Client: This Streptomyces acyl carrier protein has the familiar Asp-Ser-Leu serine, where such proteins carry their phosphopantetheine arm. What suits the surface around it?

The target is: MNGITEEVTEFLTAALRRPIGPDDDYFALGLADSLFALELVTFVEERFSFTVEVEDLDLDSFRTATRITEFVLRKTGSGRLTETHDQGA

My starting minibinder is: SPAEKKLFELAAEMAAKLEEAKNRKEIDAAAKESKKKLKKHLVDNGVDEKKVDEVFAEADRRYPPNNQEEIIAHVLHVYLMLRPLLRQQ

Consultant: Every structure and binding outcome here is a computed prediction, with no assay behind it. Changes are always in the binder, and each variant is compared with the incumbent, the best design so far.

Client: I'm worried that lysine in place of Ala29, a helix 2 residue with no lasting target contact, might wreck binding. Should I be?

Consultant: No, predicted binding stays about the same. Lysine finds no steady partner either, probably because it lies outside the interface. The start remains the incumbent.

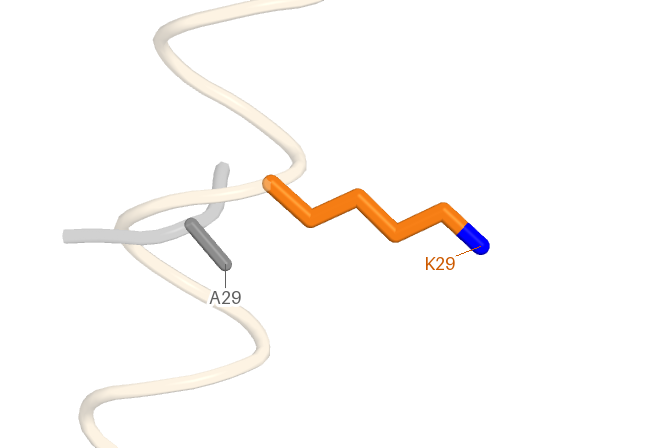
Lysine in place of Ala29, with the old side chain gray and the new orange; target residues, blue in close-ups, are too distant to appear. Dashes in these pictures mark polar contacts in a single prediction; the text goes by what most predictions agree on, which may be fewer bonds.

Client: Take glutamine in place of Ala15, on helix 1 against target Ser34, and tryptophan in place of Ile72, on helix 4 against target Phe27, Ala32, Asp33 and Ser34. Does binding survive intact?

Consultant: No, it is predicted to weaken. Gln15 only grazes the target, while Trp72 keeps Phe27 and reaches target Ala37, Phe62 and the Leu35 backbone. Binder Glu19 and Gln68 lose hydrogen bonds, so the added bulk may disturb the fit.

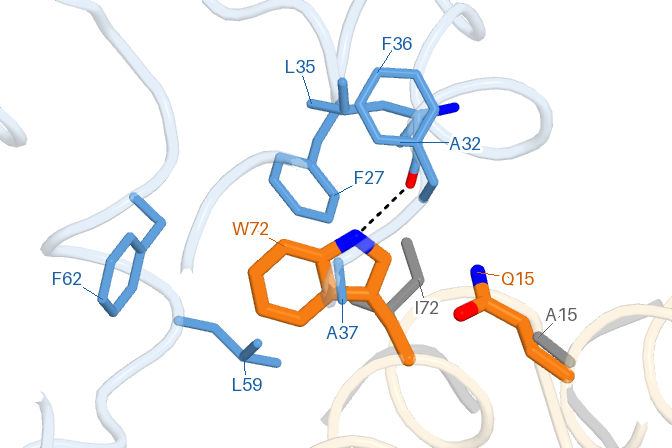
Tryptophan in place of Ile72 and glutamine in place of Ala15, near target Phe27, Leu35, Ala37 and Phe62.

Client: On helix 4, Leu76 touches target Ala37, Leu38 and Leu57, and Leu80 touches target Val52 and Val54. Which way does affinity shift with glycine in place of Leu76 and glutamate in place of Leu80?

Consultant: Sharply downward, by prediction, and no reliable bound arrangement emerges. Stripping both leucines from a hydrophobic patch is the likely cause, though their shares cannot be separated.

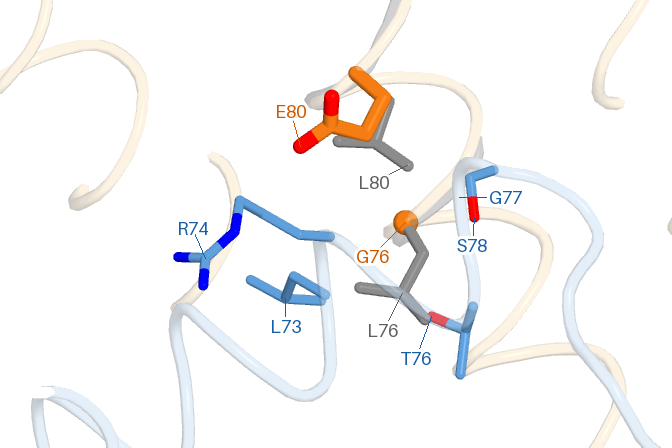
Glycine in place of Leu76 and glutamate in place of Leu80, with the old binder overlaid on the new pose near target Leu73, Arg74 and Thr76.

Client: Consider threonine in place of Ile72, at the target's Phe27 patch, plus tyrosine in place of Met81, which touches target Val54. Which binds more tightly, variant or incumbent?

Consultant: The incumbent is predicted to. Thr72 hydrogen-bonds to the target's Ser34 backbone but gives up Ala32 and Asp33, and Tyr81 shifts to target Leu57. Binder His77 also loses Val54, so poorer packing at either site could be responsible.

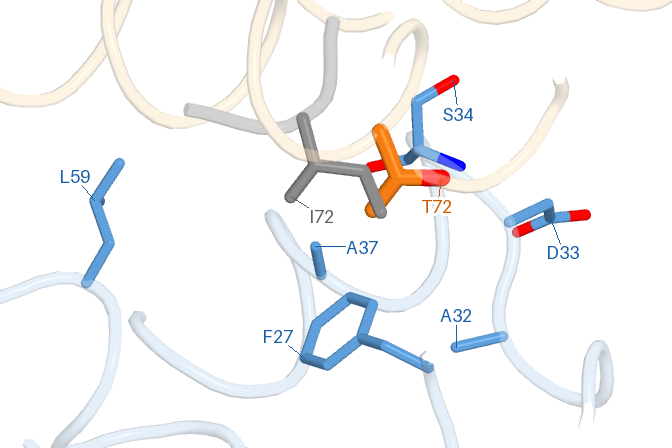
Threonine in place of Ile72, near target Phe27, Ala32, Asp33 and Ser34.

Client: Should I worry about alanine in place of Met81, given that contact with target Val54?

Consultant: No, it is expected to enhance binding, and this becomes the incumbent. Alanine still touches Val54, and binder Leu80 adds target Glu53. A small side chain may let the helix settle more comfortably.

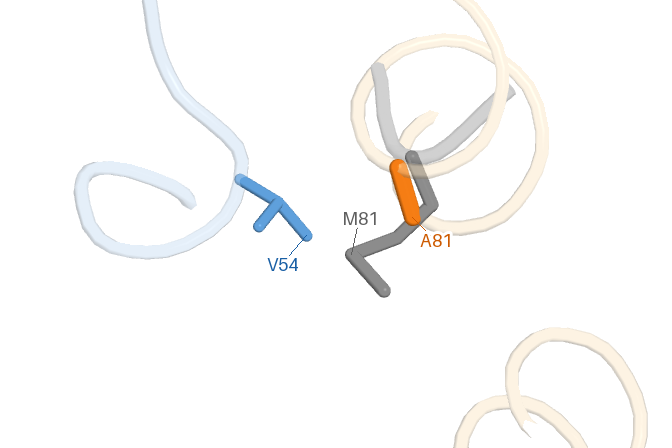
Alanine in place of Met81, beside target Val54.

Client: Leu80 now covers target Val52, Glu53 and Val54, while binder Arg83 forms a salt bridge with target Glu45 and hydrogen-bonds to the Val52 backbone. Does binding survive arginine in place of Leu80 with glutamine in place of Arg83?

Consultant: No, modelled binding weakens greatly. Arg80 takes over the Glu45 bridge and touches target Val41 and Leu57, while Gln83 merely brushes Glu45. Relocating the charge apparently cannot replace the lost hold on Val52 through Val54.

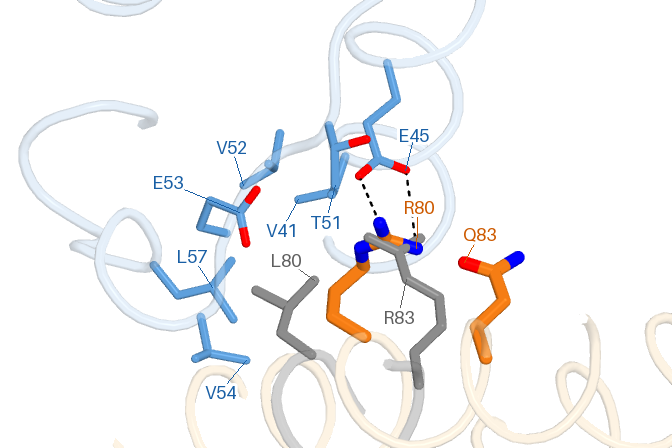
Arginine in place of Leu80 and glutamine in place of Arg83, near target Val41, Glu45, Val52 and Leu57.

Client: Predict how affinity moves with tyrosine in place of Ala81, the neighbor of target Val54.

Consultant: Downward; predicted affinity drops. Tyrosine keeps Val54, but binder His77 loses it and binder Leu80 loses target Glu53. The ring probably crowds its neighbors.

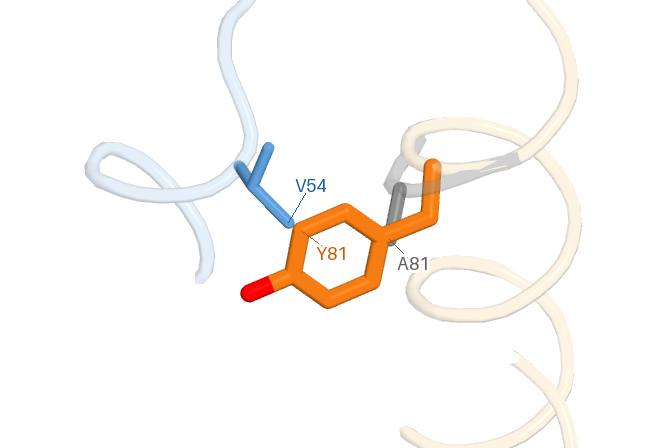
Tyrosine in place of Ala81, beside target Val54.

Client: Try methionine in place of Leu76, over target Ala37, Leu38 and Leu57, and methionine in place of Arg83, the partner of target Glu45 and Val52. Does this or the incumbent bind more tightly?

Consultant: The incumbent, as computed. Met76 retains leucine's contacts and adds target Val41, but Met83 makes no stable contact, and binder Gln68 loses its hydrogen bond to target Ala32. The extra packing may not offset those losses.

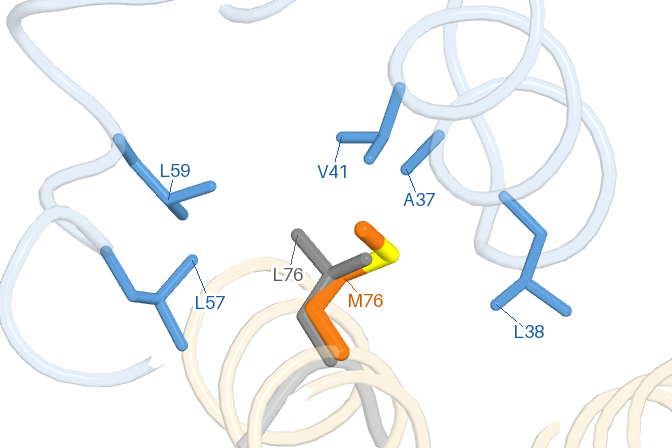
Methionine in place of Leu76, near target Ala37, Leu38, Val41 and Leu57.

Client: Glu19 hydrogen-bonds to target Ser34 beside the like-charged Asp33, and Ala73 touches target Leu59. Should aspartate in place of Glu19, with methionine in place of Ala73, worry me?

Consultant: No, predicted binding improves, and both carry forward. Asp19, though still near Asp33, keeps the Ser34 bonds and adds one to the target's Leu35 backbone. Met73 spreads across target Leu57, Asp58 and Leu59. Better hydrogen bonding, broader packing or both could explain it.

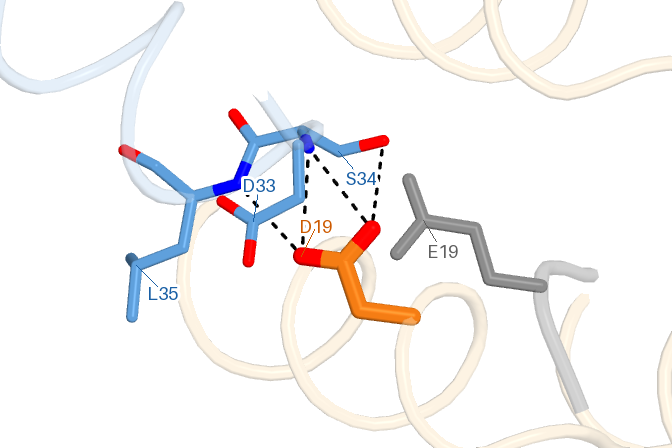
Aspartate in place of Glu19, near target Asp33, Ser34 and Leu35.

Client: Now take glutamate in place of Asp19, which holds target Ser34 and Leu35, plus isoleucine in place of His77, against target Val54 and Leu57. Does binding stay intact?

Consultant: No, it is expected to weaken. Glu19 lacks the Leu35 bond, and although Ile77 keeps histidine's partners, binder Leu80 and Ala81 both lose Val54. Either change could be responsible.

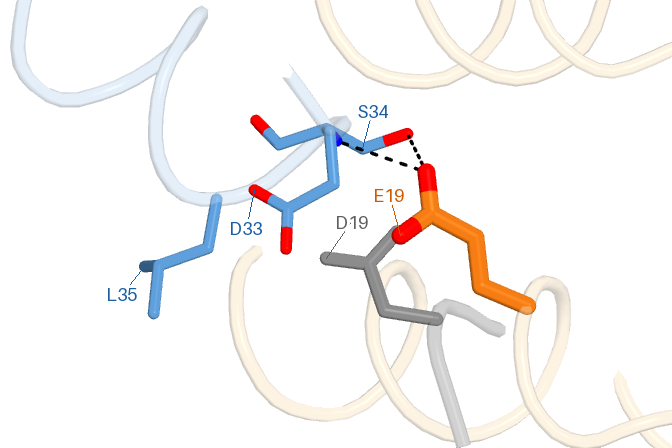
Glutamate in place of Asp19, near target Asp33, Ser34 and Leu35.

Client: Which way does affinity go with arginine in place of Asp19, at that same site, and leucine in place of Ile71, which skims target Ser34?

Consultant: Neither way; computed affinity is about unchanged, so the incumbent stays. Arg19 trades the hydrogen bonds for a salt bridge with target Asp33, perhaps an even exchange. Leu71 still only skims Ser34.

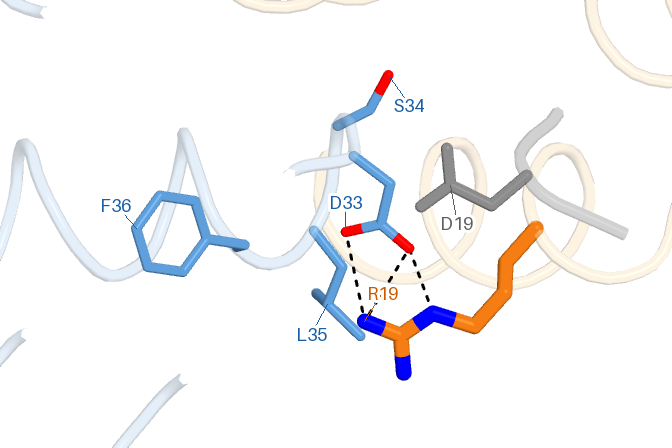
Arginine in place of Asp19, near target Asp33, Ser34, Leu35 and Phe36.

Client: Pair arginine in place of Asp19 with phenylalanine in place of Arg83, replacing the partners of target Ser34 and Glu45. Which is tighter, this or the incumbent?

Consultant: The incumbent, by a wide predicted margin. Arg19 again pairs with target Asp33, while Phe83 finds no steady partner. Suspicion falls on phenylalanine, but it is not isolated, and the contacts don't explain so large a drop.

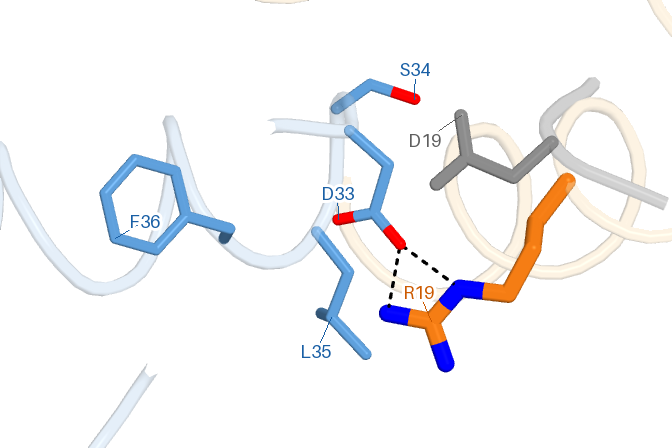
Arginine in place of Asp19, with target Asp33 through Phe36.

Client: I'm worried about asparagine in place of Leu80, which lies along target Val52, Glu53 and Val54. Should I be?

Consultant: No, it seems to leave predicted binding alone, and the incumbent stands. Asn80 touches target Leu57 instead. Binder Leu76 gains target Val41, and the binder's Ala15 backbone hydrogen-bonds to target Ser34, which may compensate.

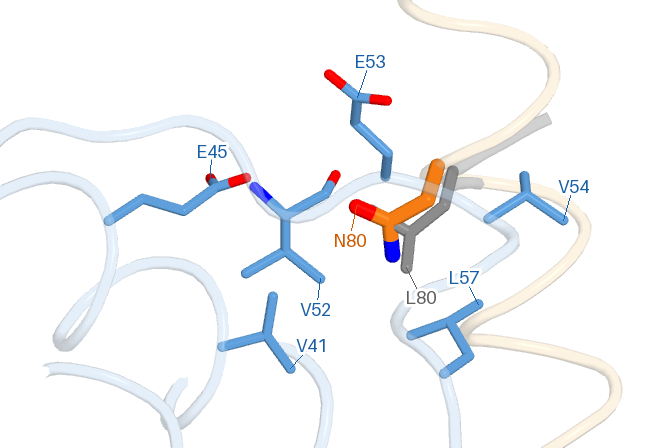
Asparagine in place of Leu80, near target Val52, Glu53, Val54 and Leu57.

Client: Does binding survive tyrosine in place of Arg83, with its links to target Glu45 and Val52?

Consultant: Yes, essentially intact in the prediction, though the incumbent keeps arginine. Tyr83 has no lasting contact, so the salt bridge appears dispensable here. Binder Ala15 and Leu76 make the same gains again, but the contacts don't clearly explain why this fares so differently from the phenylalanine variant.

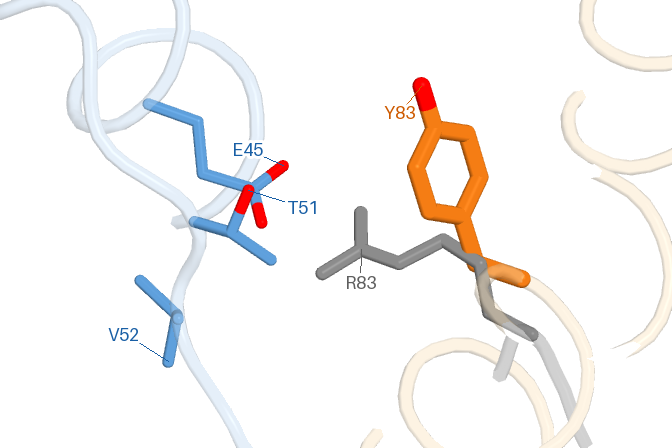
Tyrosine in place of Arg83, near target Glu45, Thr51 and Val52.

Client: Gln68 now only brushes target Ala32 and Asp33, while Ile72 rests on both, plus Phe27 and Ser34. Predict the shift with phenylalanine in place of Gln68 and tyrosine in place of Ile72.

Consultant: Downward; affinity is expected to fall steeply. Both rings reach target Phe27, and Tyr72 hydrogen-bonds to target Tyr26 but abandons Ala32 through Ser34. The patch may suit isoleucine's shape better, though Phe68 could share the blame.

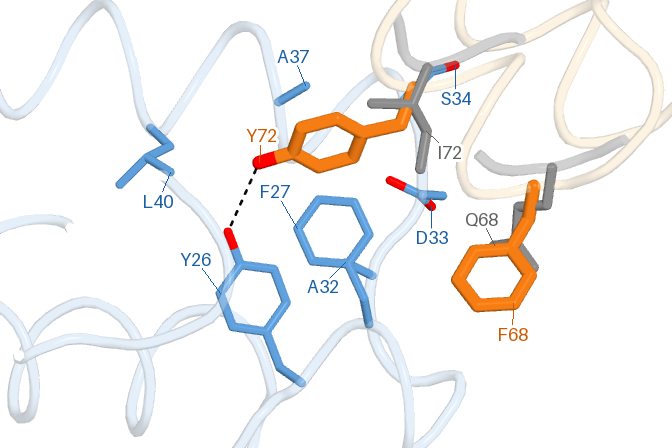
Tyrosine in place of Ile72 and phenylalanine in place of Gln68, near target Tyr26, Phe27, Ala32 and Ala37.

Client: Consider glycine in place of Ala15, now touching target Ser34 and Leu35, and tryptophan in place of Tyr79, against target Leu38. Which binds more tightly, variant or incumbent?

Consultant: The variant is predicted to, and it becomes the incumbent. Trp79 spans target Leu38 and Val41, while Gly15 hardly reaches Ser34. The larger ring plausibly buries more hydrophobic surface, but neither change is isolated.

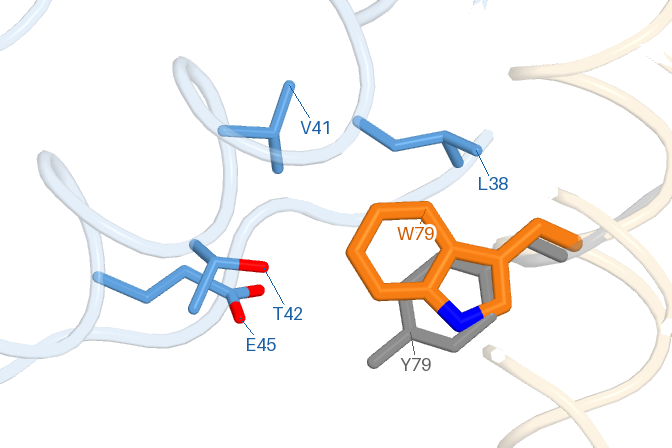
Tryptophan in place of Tyr79, near target Leu38, Val41, Thr42 and Glu45.

Client: Which design is best overall?

Consultant: That one, carrying Gly15, Asp19, Met73, Trp79 and Ala81, is predicted to bind far better than the start. Its sequence is: SPAEKKLFELAAEMGAKLDEAKNRKEIDAAAKESKKKLKKHLVDNGVDEKKVDEVFAEADRRYPPNNQEEIIMHVLHVWLALRPLLRQQ

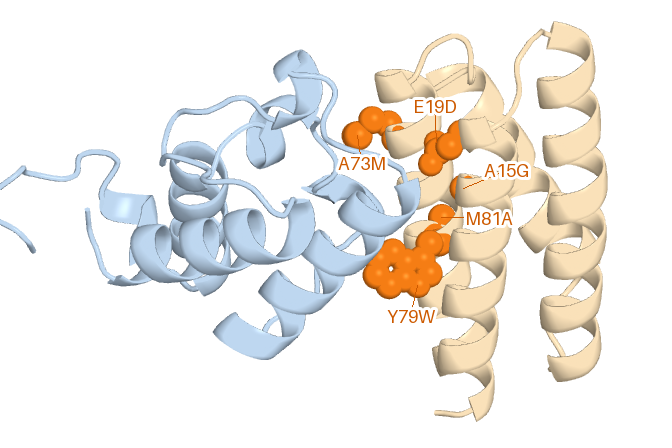
The final complex, with the target pale blue, the binder pale orange and side chains that differ from the start as orange spheres.

Client: So what does this target want from a binder?

Consultant: The predictions favor a largely hydrophobic face on binder helix 4: Ile72 against target Phe27, Met73 along target Leu57 to Leu59, and Leu76 and Trp79 around target Leu38. Binder His77 and Leu80 cover target Val54 and Leu57, and position 81 does best small, the clearest single-change lesson.

At the edges, they favor a polar partner for target Asp33 to Leu35, such as binder Asp19, and retain Arg83 opposite target Glu45. Asparagine at binder position 80 and tyrosine at 83 are each tolerated. They disfavor bulk at 81 and, on the less certain evidence of paired changes, aromatics or threonine at 72, glycine at 76, charge at 80, and glutamine, methionine or phenylalanine at 83.